Minibinder replacements against a bacterial acyl-CoA thioester hydrolase

The binder covered an exposed strand of a bacterial acyl-CoA thioester hydrolase, the loop following it, and a neighboring patch where another loop enters a helix. This surface offered free backbone groups, aromatic rings and a few charges. All structures and outcomes here came from a predictive model, not from measurement, and real binding may differ.

Target sequence: MLSTSVEIRVRYEETDQMGVVYHGKYFTWFEVARVHLLDRIGFPYSELERKGFLLPVLNCAAKFRAPALFDDRLKVEARITDIPVARISLDYRVSRKDVLLAEGGTTHAFVSKEGKLVRPPKGFLRGVELCMHRQTSSQSSEELT

Starting binder, 63 residues: GKSITREIPGSEENLRRVFKLFEEFKKKDPSLELTLEKKEGKFLSVKIEGKDPEAFFKALQAS

A model of the two together, with the target as the first chain:
Amino acid sequence: MLSTSVEIRVRYEETDQMGVVYHGKYFTWFEVARVHLLDRIGFPYSELERKGFLLPVLNCAAKFRAPALFDDRLKVEARITDIPVARISLDYRVSRKDVLLAEGGTTHAFVSKEGKLVRPPKGFLRGVELCMHRQTSSQSSEELT
Amino acid sequence: GKSITREIPGSEENLRRVFKLFEEFKKKDPSLELTLEKKEGKFLSVKIEGKDPEAFFKALQAS
């Protein structure tokens, strides 16, 4: 499925006095990666809102394996897990180099500004599909060489 | 390691209490792992894997 990754550098304000990140910040990092993925599919969060769509979190989950520390450089990956028909489901991985620190997942609904459940905006599903094709095509080209 | 899962009311206060205790217990047991799931804002499913997950939940209930 379609994925993206971003680099996060752990800031001092995100840590306790021992330099260990407050685990609640992982959900903020998931959001950063999710926003980046929406940008890539051509539906930035700001454009969704301008078009009258909100994307609230319905469910979230995380598994914490190892701590993140001040000044770590983290790779945060976000991946759409299923074709988004009515809802968007994503999973996330947070790593320091090759060490997996945490995994997570979120599900989201499309909601109008009046708070009612709505279907995704026209072209959203196509945008996801087109980005998946570009991602797959690029990977196949790299493997041929 | 042992594994225990409990559901508690899904509130910001409960989430912070779980994180605080996890950080404290992780110092004593580096193998400790926490899995959280919050469904539709109603309940927080808390899974603890480690040497003594029962102690974790006793502390959570007391806090």

The binder's second strand paired with the target's strand through backbone hydrogen bonds, while its first helix lay over target His23 and Phe64. Each step made replacements in the binder and was compared with the working design, the best one up to that point.

Step 1. F19Y and F22W changed neighboring rings on the binder's helix. Phe19 had touched target Tyr22, His23, Gly24 and Phe64, and Phe22 had touched target His23 and Phe64. The pair ranked about level with the start and was not kept. Tyr19 hydrogen-bonded to the backbone of target Val21, and the larger Trp22 spread across target Phe64, Arg65, Ala66 and Pro67. Binder Glu23 lost its hydrogen bond to target His23, so gains and losses may have canceled.

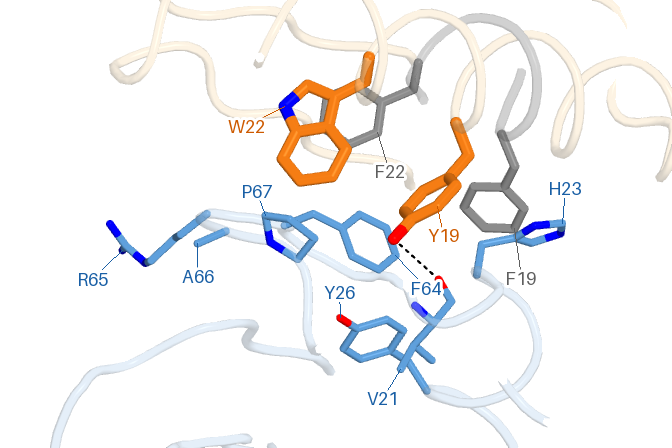
F19Y and F22W near target His23, Phe64 and Pro67, with old side chains in gray, new ones in orange and target residues in blue. Dashes in these pictures mark polar contacts in a single prediction; the description keeps to bonds found in a majority of the models.

Step 2. L15K replaced a helix leucine with no steady target contact, and F19Y again altered the ring lying against target His23 and Phe64. Together they were predicted to weaken binding and were dropped. The variant could not be placed reliably on the target, and either replacement could have been responsible.

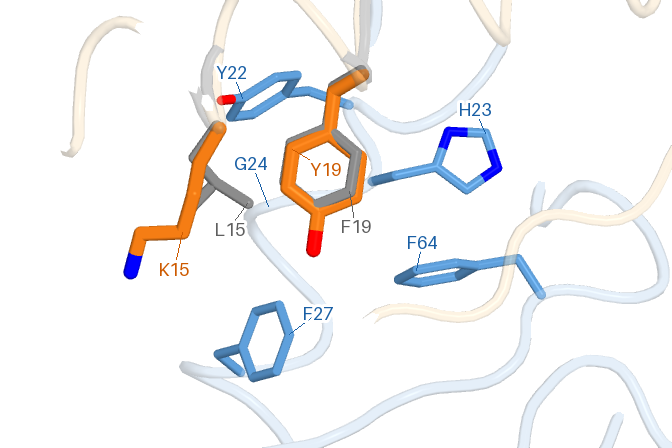
L15K and F19Y, overlaid on the earlier pose, near target Tyr22, His23 and Phe64.

Step 3. E23P replaced a helix glutamate that hydrogen-bonded to target His23 and sat near the like-charged target Asp16. E37G removed a strand side chain resting on target Ala61. This variant ranked far worse, and its position on the target was uncertain. Proline disrupts helices and glycine loosens strands, so either could have disturbed the binding face.

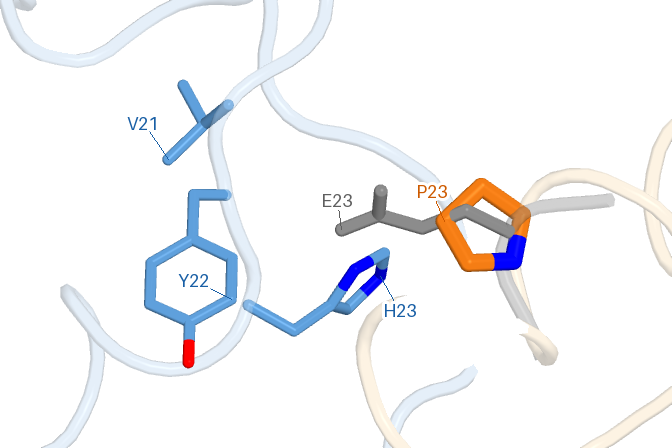
E23P, overlaid on the earlier pose, beside target Val21, Tyr22 and His23.

Step 4. F19Y alone added a hydroxyl to the ring that met target Tyr22, His23, Gly24 and Phe64. It was computed to be strongly unfavorable, leaving no dependable binding arrangement. The site probably had little room for an extra polar group. Since the same tyrosine had been tolerated in step 1, F22W appeared to have compensated there.

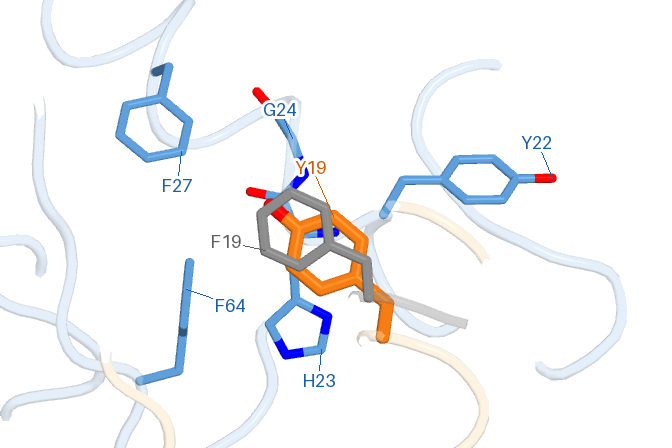
F19Y among target Tyr22, His23, Gly24, Phe27 and Phe64.

Step 5. L36S changed a strand residue whose backbone bonded to target Ala62 and whose side chain leaned on target Phe64. Binding was predicted to weaken greatly, and no reliable complex emerged. Serine can make the same backbone bond, so the likelier loss was leucine's nonpolar cover over the ring.

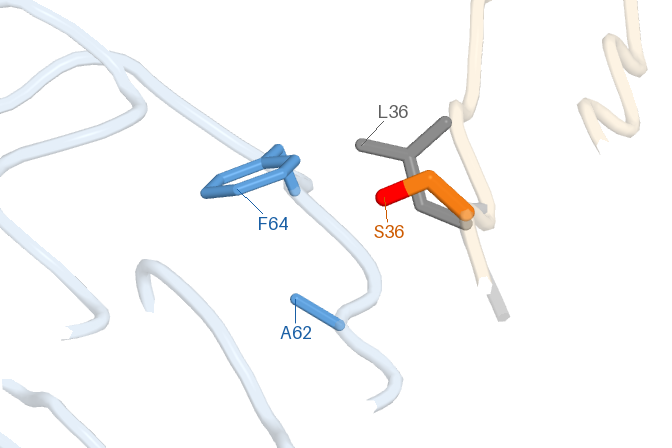
L36S next to target Ala62 and Phe64.

Step 6. K38I put a branched, nonpolar side chain on a strand position that bonded to target Cys60 through its backbone. The ranking hardly moved, and the start remained the working design. Ile38 kept that bond, although binder Lys39 lost touch with target Asn59. The backbone seemed to matter more here than the side chain.

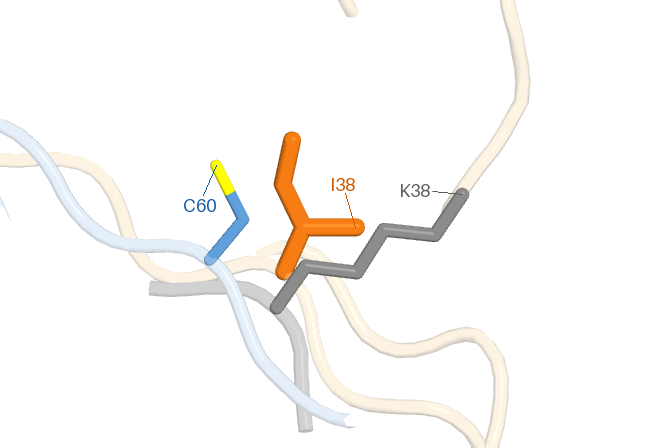
K38I opposite target Cys60.

Step 7. T35N and E37K both lay on the pairing strand, where Thr35 grazed target Ala62 and Lys63 and Glu37 rested against target Ala61. The combination ranked far worse, with no trustworthy placement. Asparagine suits strands less well than threonine, and the new lysine brought positive charge toward a target strand that already carried some. Either might have explained the result.

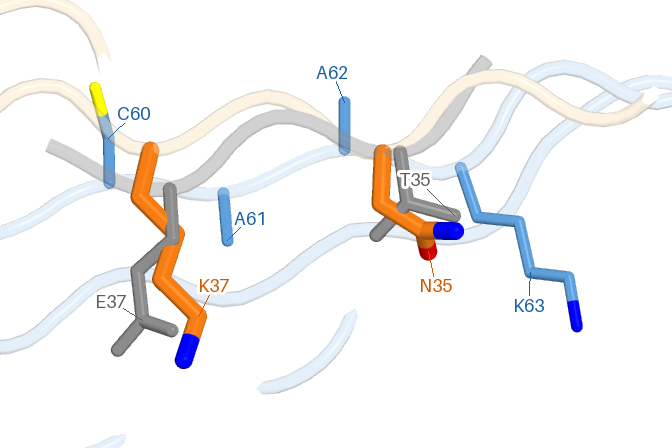
T35N and E37K along target Cys60, Ala61, Ala62 and Lys63.

Step 8. R16M replaced a helix arginine that only brushed target Tyr22. L34V shortened a strand residue that met target Phe64 with both backbone and side chain. The computed effect was very unfavorable, and the binder found no settled position. Valine may have fallen short of the ring, though a contribution from the methionine could not be excluded.

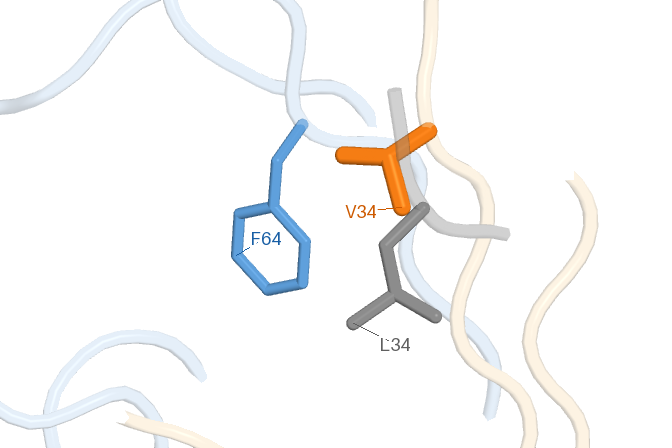
L34V beside target Phe64.

Step 9. F19L exchanged the helix ring that contacted target His23, Phe64 and their surroundings for a smaller aliphatic group. It was predicted to weaken binding, and the modelled placement became unreliable. Nonpolar character alone was apparently insufficient, and the flat shape of phenylalanine probably fitted these target rings better.

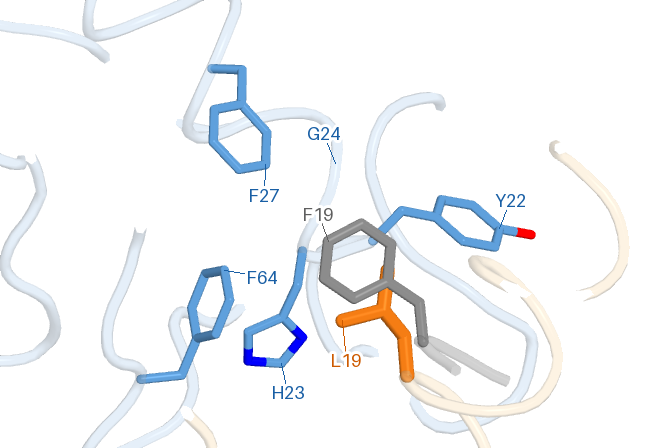
F19L near target Tyr22, His23, Gly24 and Phe64.

Step 10. F19Y, at the same site by target His23 and Phe64, was paired with K42G, which removed a third-strand lysine lacking any steady target contact. The variant ranked worse and gave no credible complex. The loss was milder than with F19Y alone, a difference the contacts did not explain.

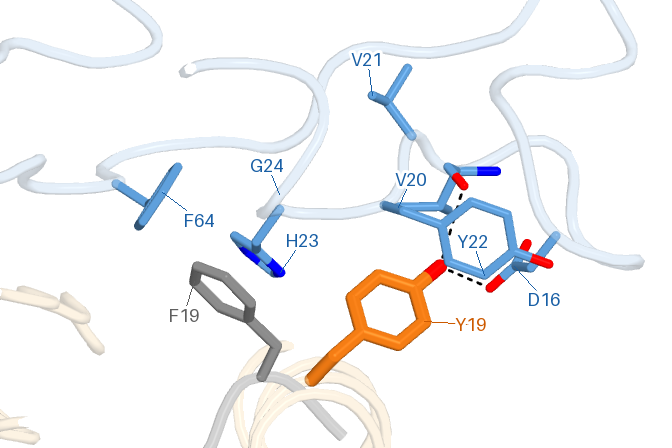
F19Y with target Val21, Tyr22, His23, Gly24 and Phe64.

Step 11. L15K and F22W were combined on the helix, where Leu15 had made no steady contact and Phe22 had touched target His23 and Phe64. They were predicted to strengthen binding greatly, and both entered the working design. Lys15 lay against target His23, while Trp22 covered target Phe64, Arg65, Ala66 and Pro67. Binder Phe19 drew away from target Tyr22 and Gly24, and binder Glu23 traded its hydrogen bond to target His23 for contact with target Val20. The broad indole probably helped by reaching the loop, consistent with steps 1 and 4, but neither replacement was tested alone.

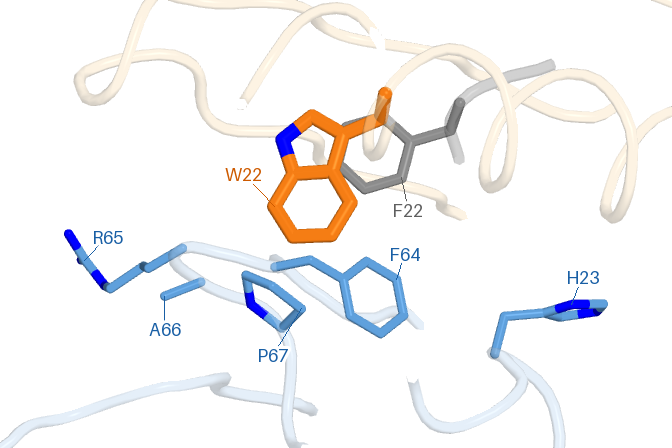
F22W with target His23, Phe64, Arg65, Ala66 and Pro67.

Step 12. R16H shortened a helix residue that now rested on target His23. The computed effect was neutral, so arginine stayed. His16 made only glancing contact with that target ring, suggesting that this peripheral interaction contributed little.

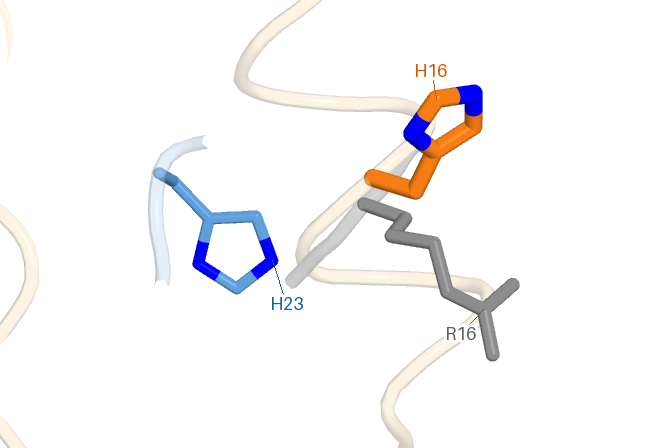
R16H near target His23.

Step 13. E49K reversed the charge of a third-strand glutamate that formed a salt bridge with target Lys63. The replacement was computed to be unfavorable and was discarded. Lys49 made no lasting target contact. The likely cost was the lost bridge, perhaps with repulsion between the lysines.

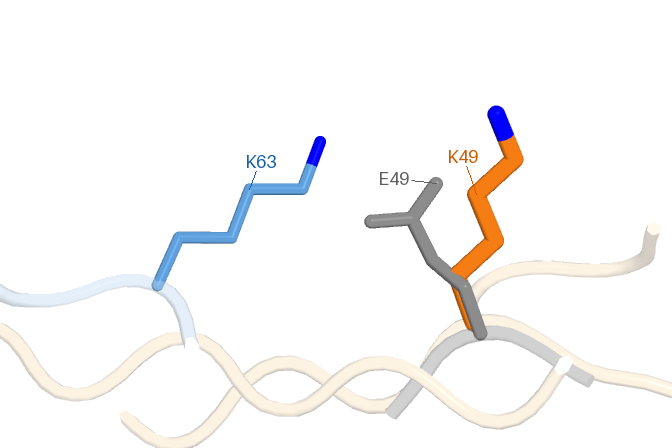
E49K facing target Lys63.

Step 14. E23D and E37D each shortened an acidic side chain. Helix residue Glu23 had touched target Val20 close to target Asp16, and strand residue Glu37 had touched target Ala61. The pair ranked far below the working design and could not be positioned with confidence. Aspartate keeps the charge, offers less nonpolar surface and favors both helices and strands less than glutamate, so either site could have suffered.

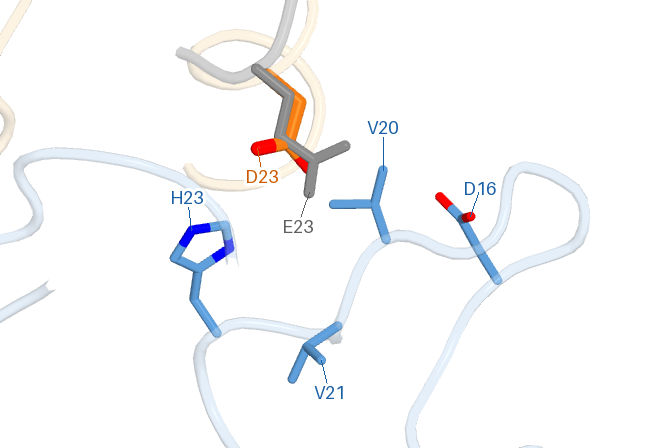
E23D near target Asp16, Val20, Val21 and His23.

Step 15. E40Q neutralized a residue at the end of the pairing strand, which in the working design just skimmed target Asn59. Predicted binding was essentially unchanged, and the replacement was not adopted. Gln40 had no steady target contact, as expected of a position at the rim of the interface.

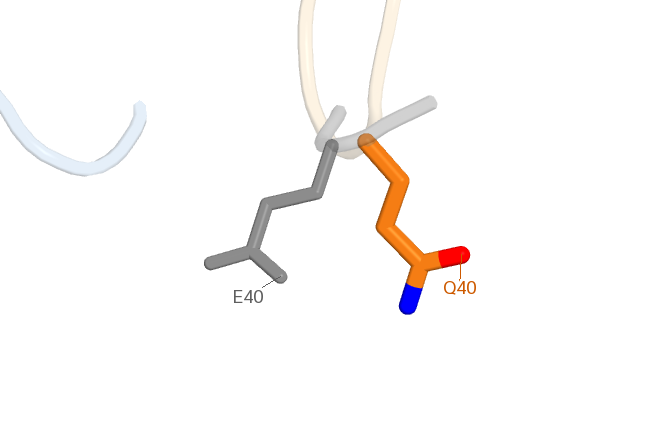
E40Q, with no target residue close enough to be drawn.

Step 16. L36K placed a charge at the strand position that bonded to target Ala62 and lay against target Phe64. It ranked much worse, with no reliable bound arrangement. Both a small polar residue and a long charged one had now been unfavorable here, pointing to a need for nonpolar bulk beside the ring.

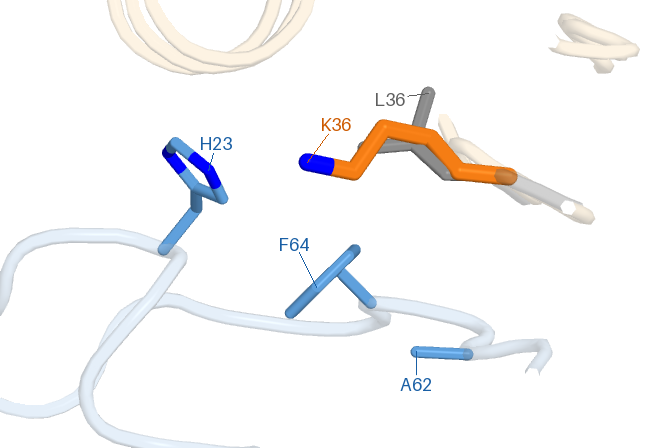
L36K among target His23, Ala62 and Phe64.

Step 17. E23L replaced the helix glutamate that touched target Val20 and lay near target Asp16. It was predicted to strengthen binding and joined the working design. Leu23 contacted both target Val20 and Pro67, while binder Lys26 gained contact with target Pro67 and binder Lys38 with target Cys60. Leucine probably helped by removing the charge repulsion and filling a nonpolar gap while preserving the helix.

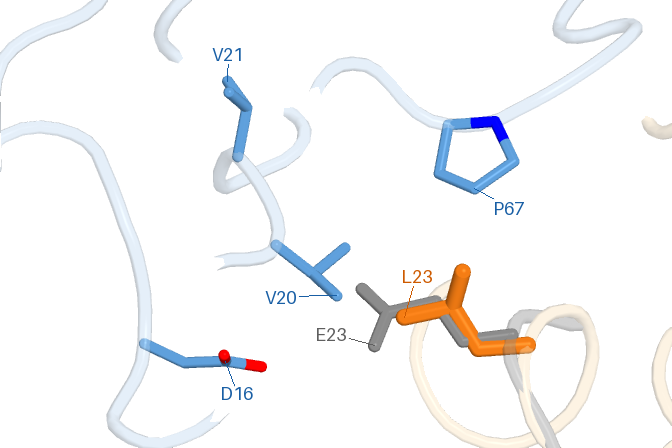
E23L with target Asp16, Val20, Val21 and Pro67.

The best design overall carried L15K, F22W and E23L. It ranked far better than the start, and its interface was predicted with confidence.

Final binder: GKSITREIPGSEENKRRVFKLWLEFKKKDPSLELTLEKKEGKFLSVKIEGKDPEAFFKALQAS

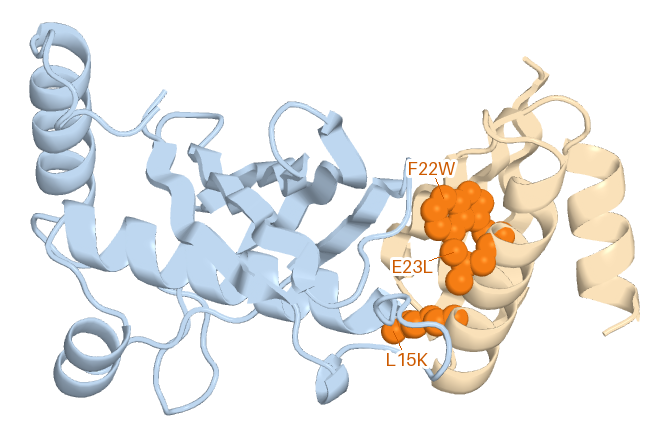
The whole final complex, with the target in pale blue, the binder in pale orange and side chains that differ from the start as orange spheres.

The predictions favored a binder that paired with the target's strand and surrounded target Phe64 with nonpolar side chains. Binder Leu34, Leu36 and Lys38 supplied backbone bonds to target Phe64, Ala62 and Cys60. Position 36 preferred leucine to serine or lysine, and leucine was the safer choice at 34, whereas 38 tolerated isoleucine.

On the binder's helix, the predictions favored phenylalanine at 19 against target His23 and Phe64, and leucine at 23 against target Val20 and Pro67. They also favored tryptophan at 22, reaching the target loop, together with lysine at 15. Binder Lys26 bonded to the backbone of target Arg65, and acidic side chains at 33 and 49 complemented target Lys63, with Glu33 also bridging to target Arg65. Binder positions 16 and 40 were indifferent to their individually tested replacements.

The features to avoid, by these predictions, were tyrosine or leucine at binder position 19, polar groups at 36, positive charge at 49 and an acid near target Asp16. Proline in the helix and glycine, asparagine, aspartate or an added lysine in the middle of the pairing strand also looked risky, although the evidence at positions 23, 35 and 37 for these residues came only from paired replacements.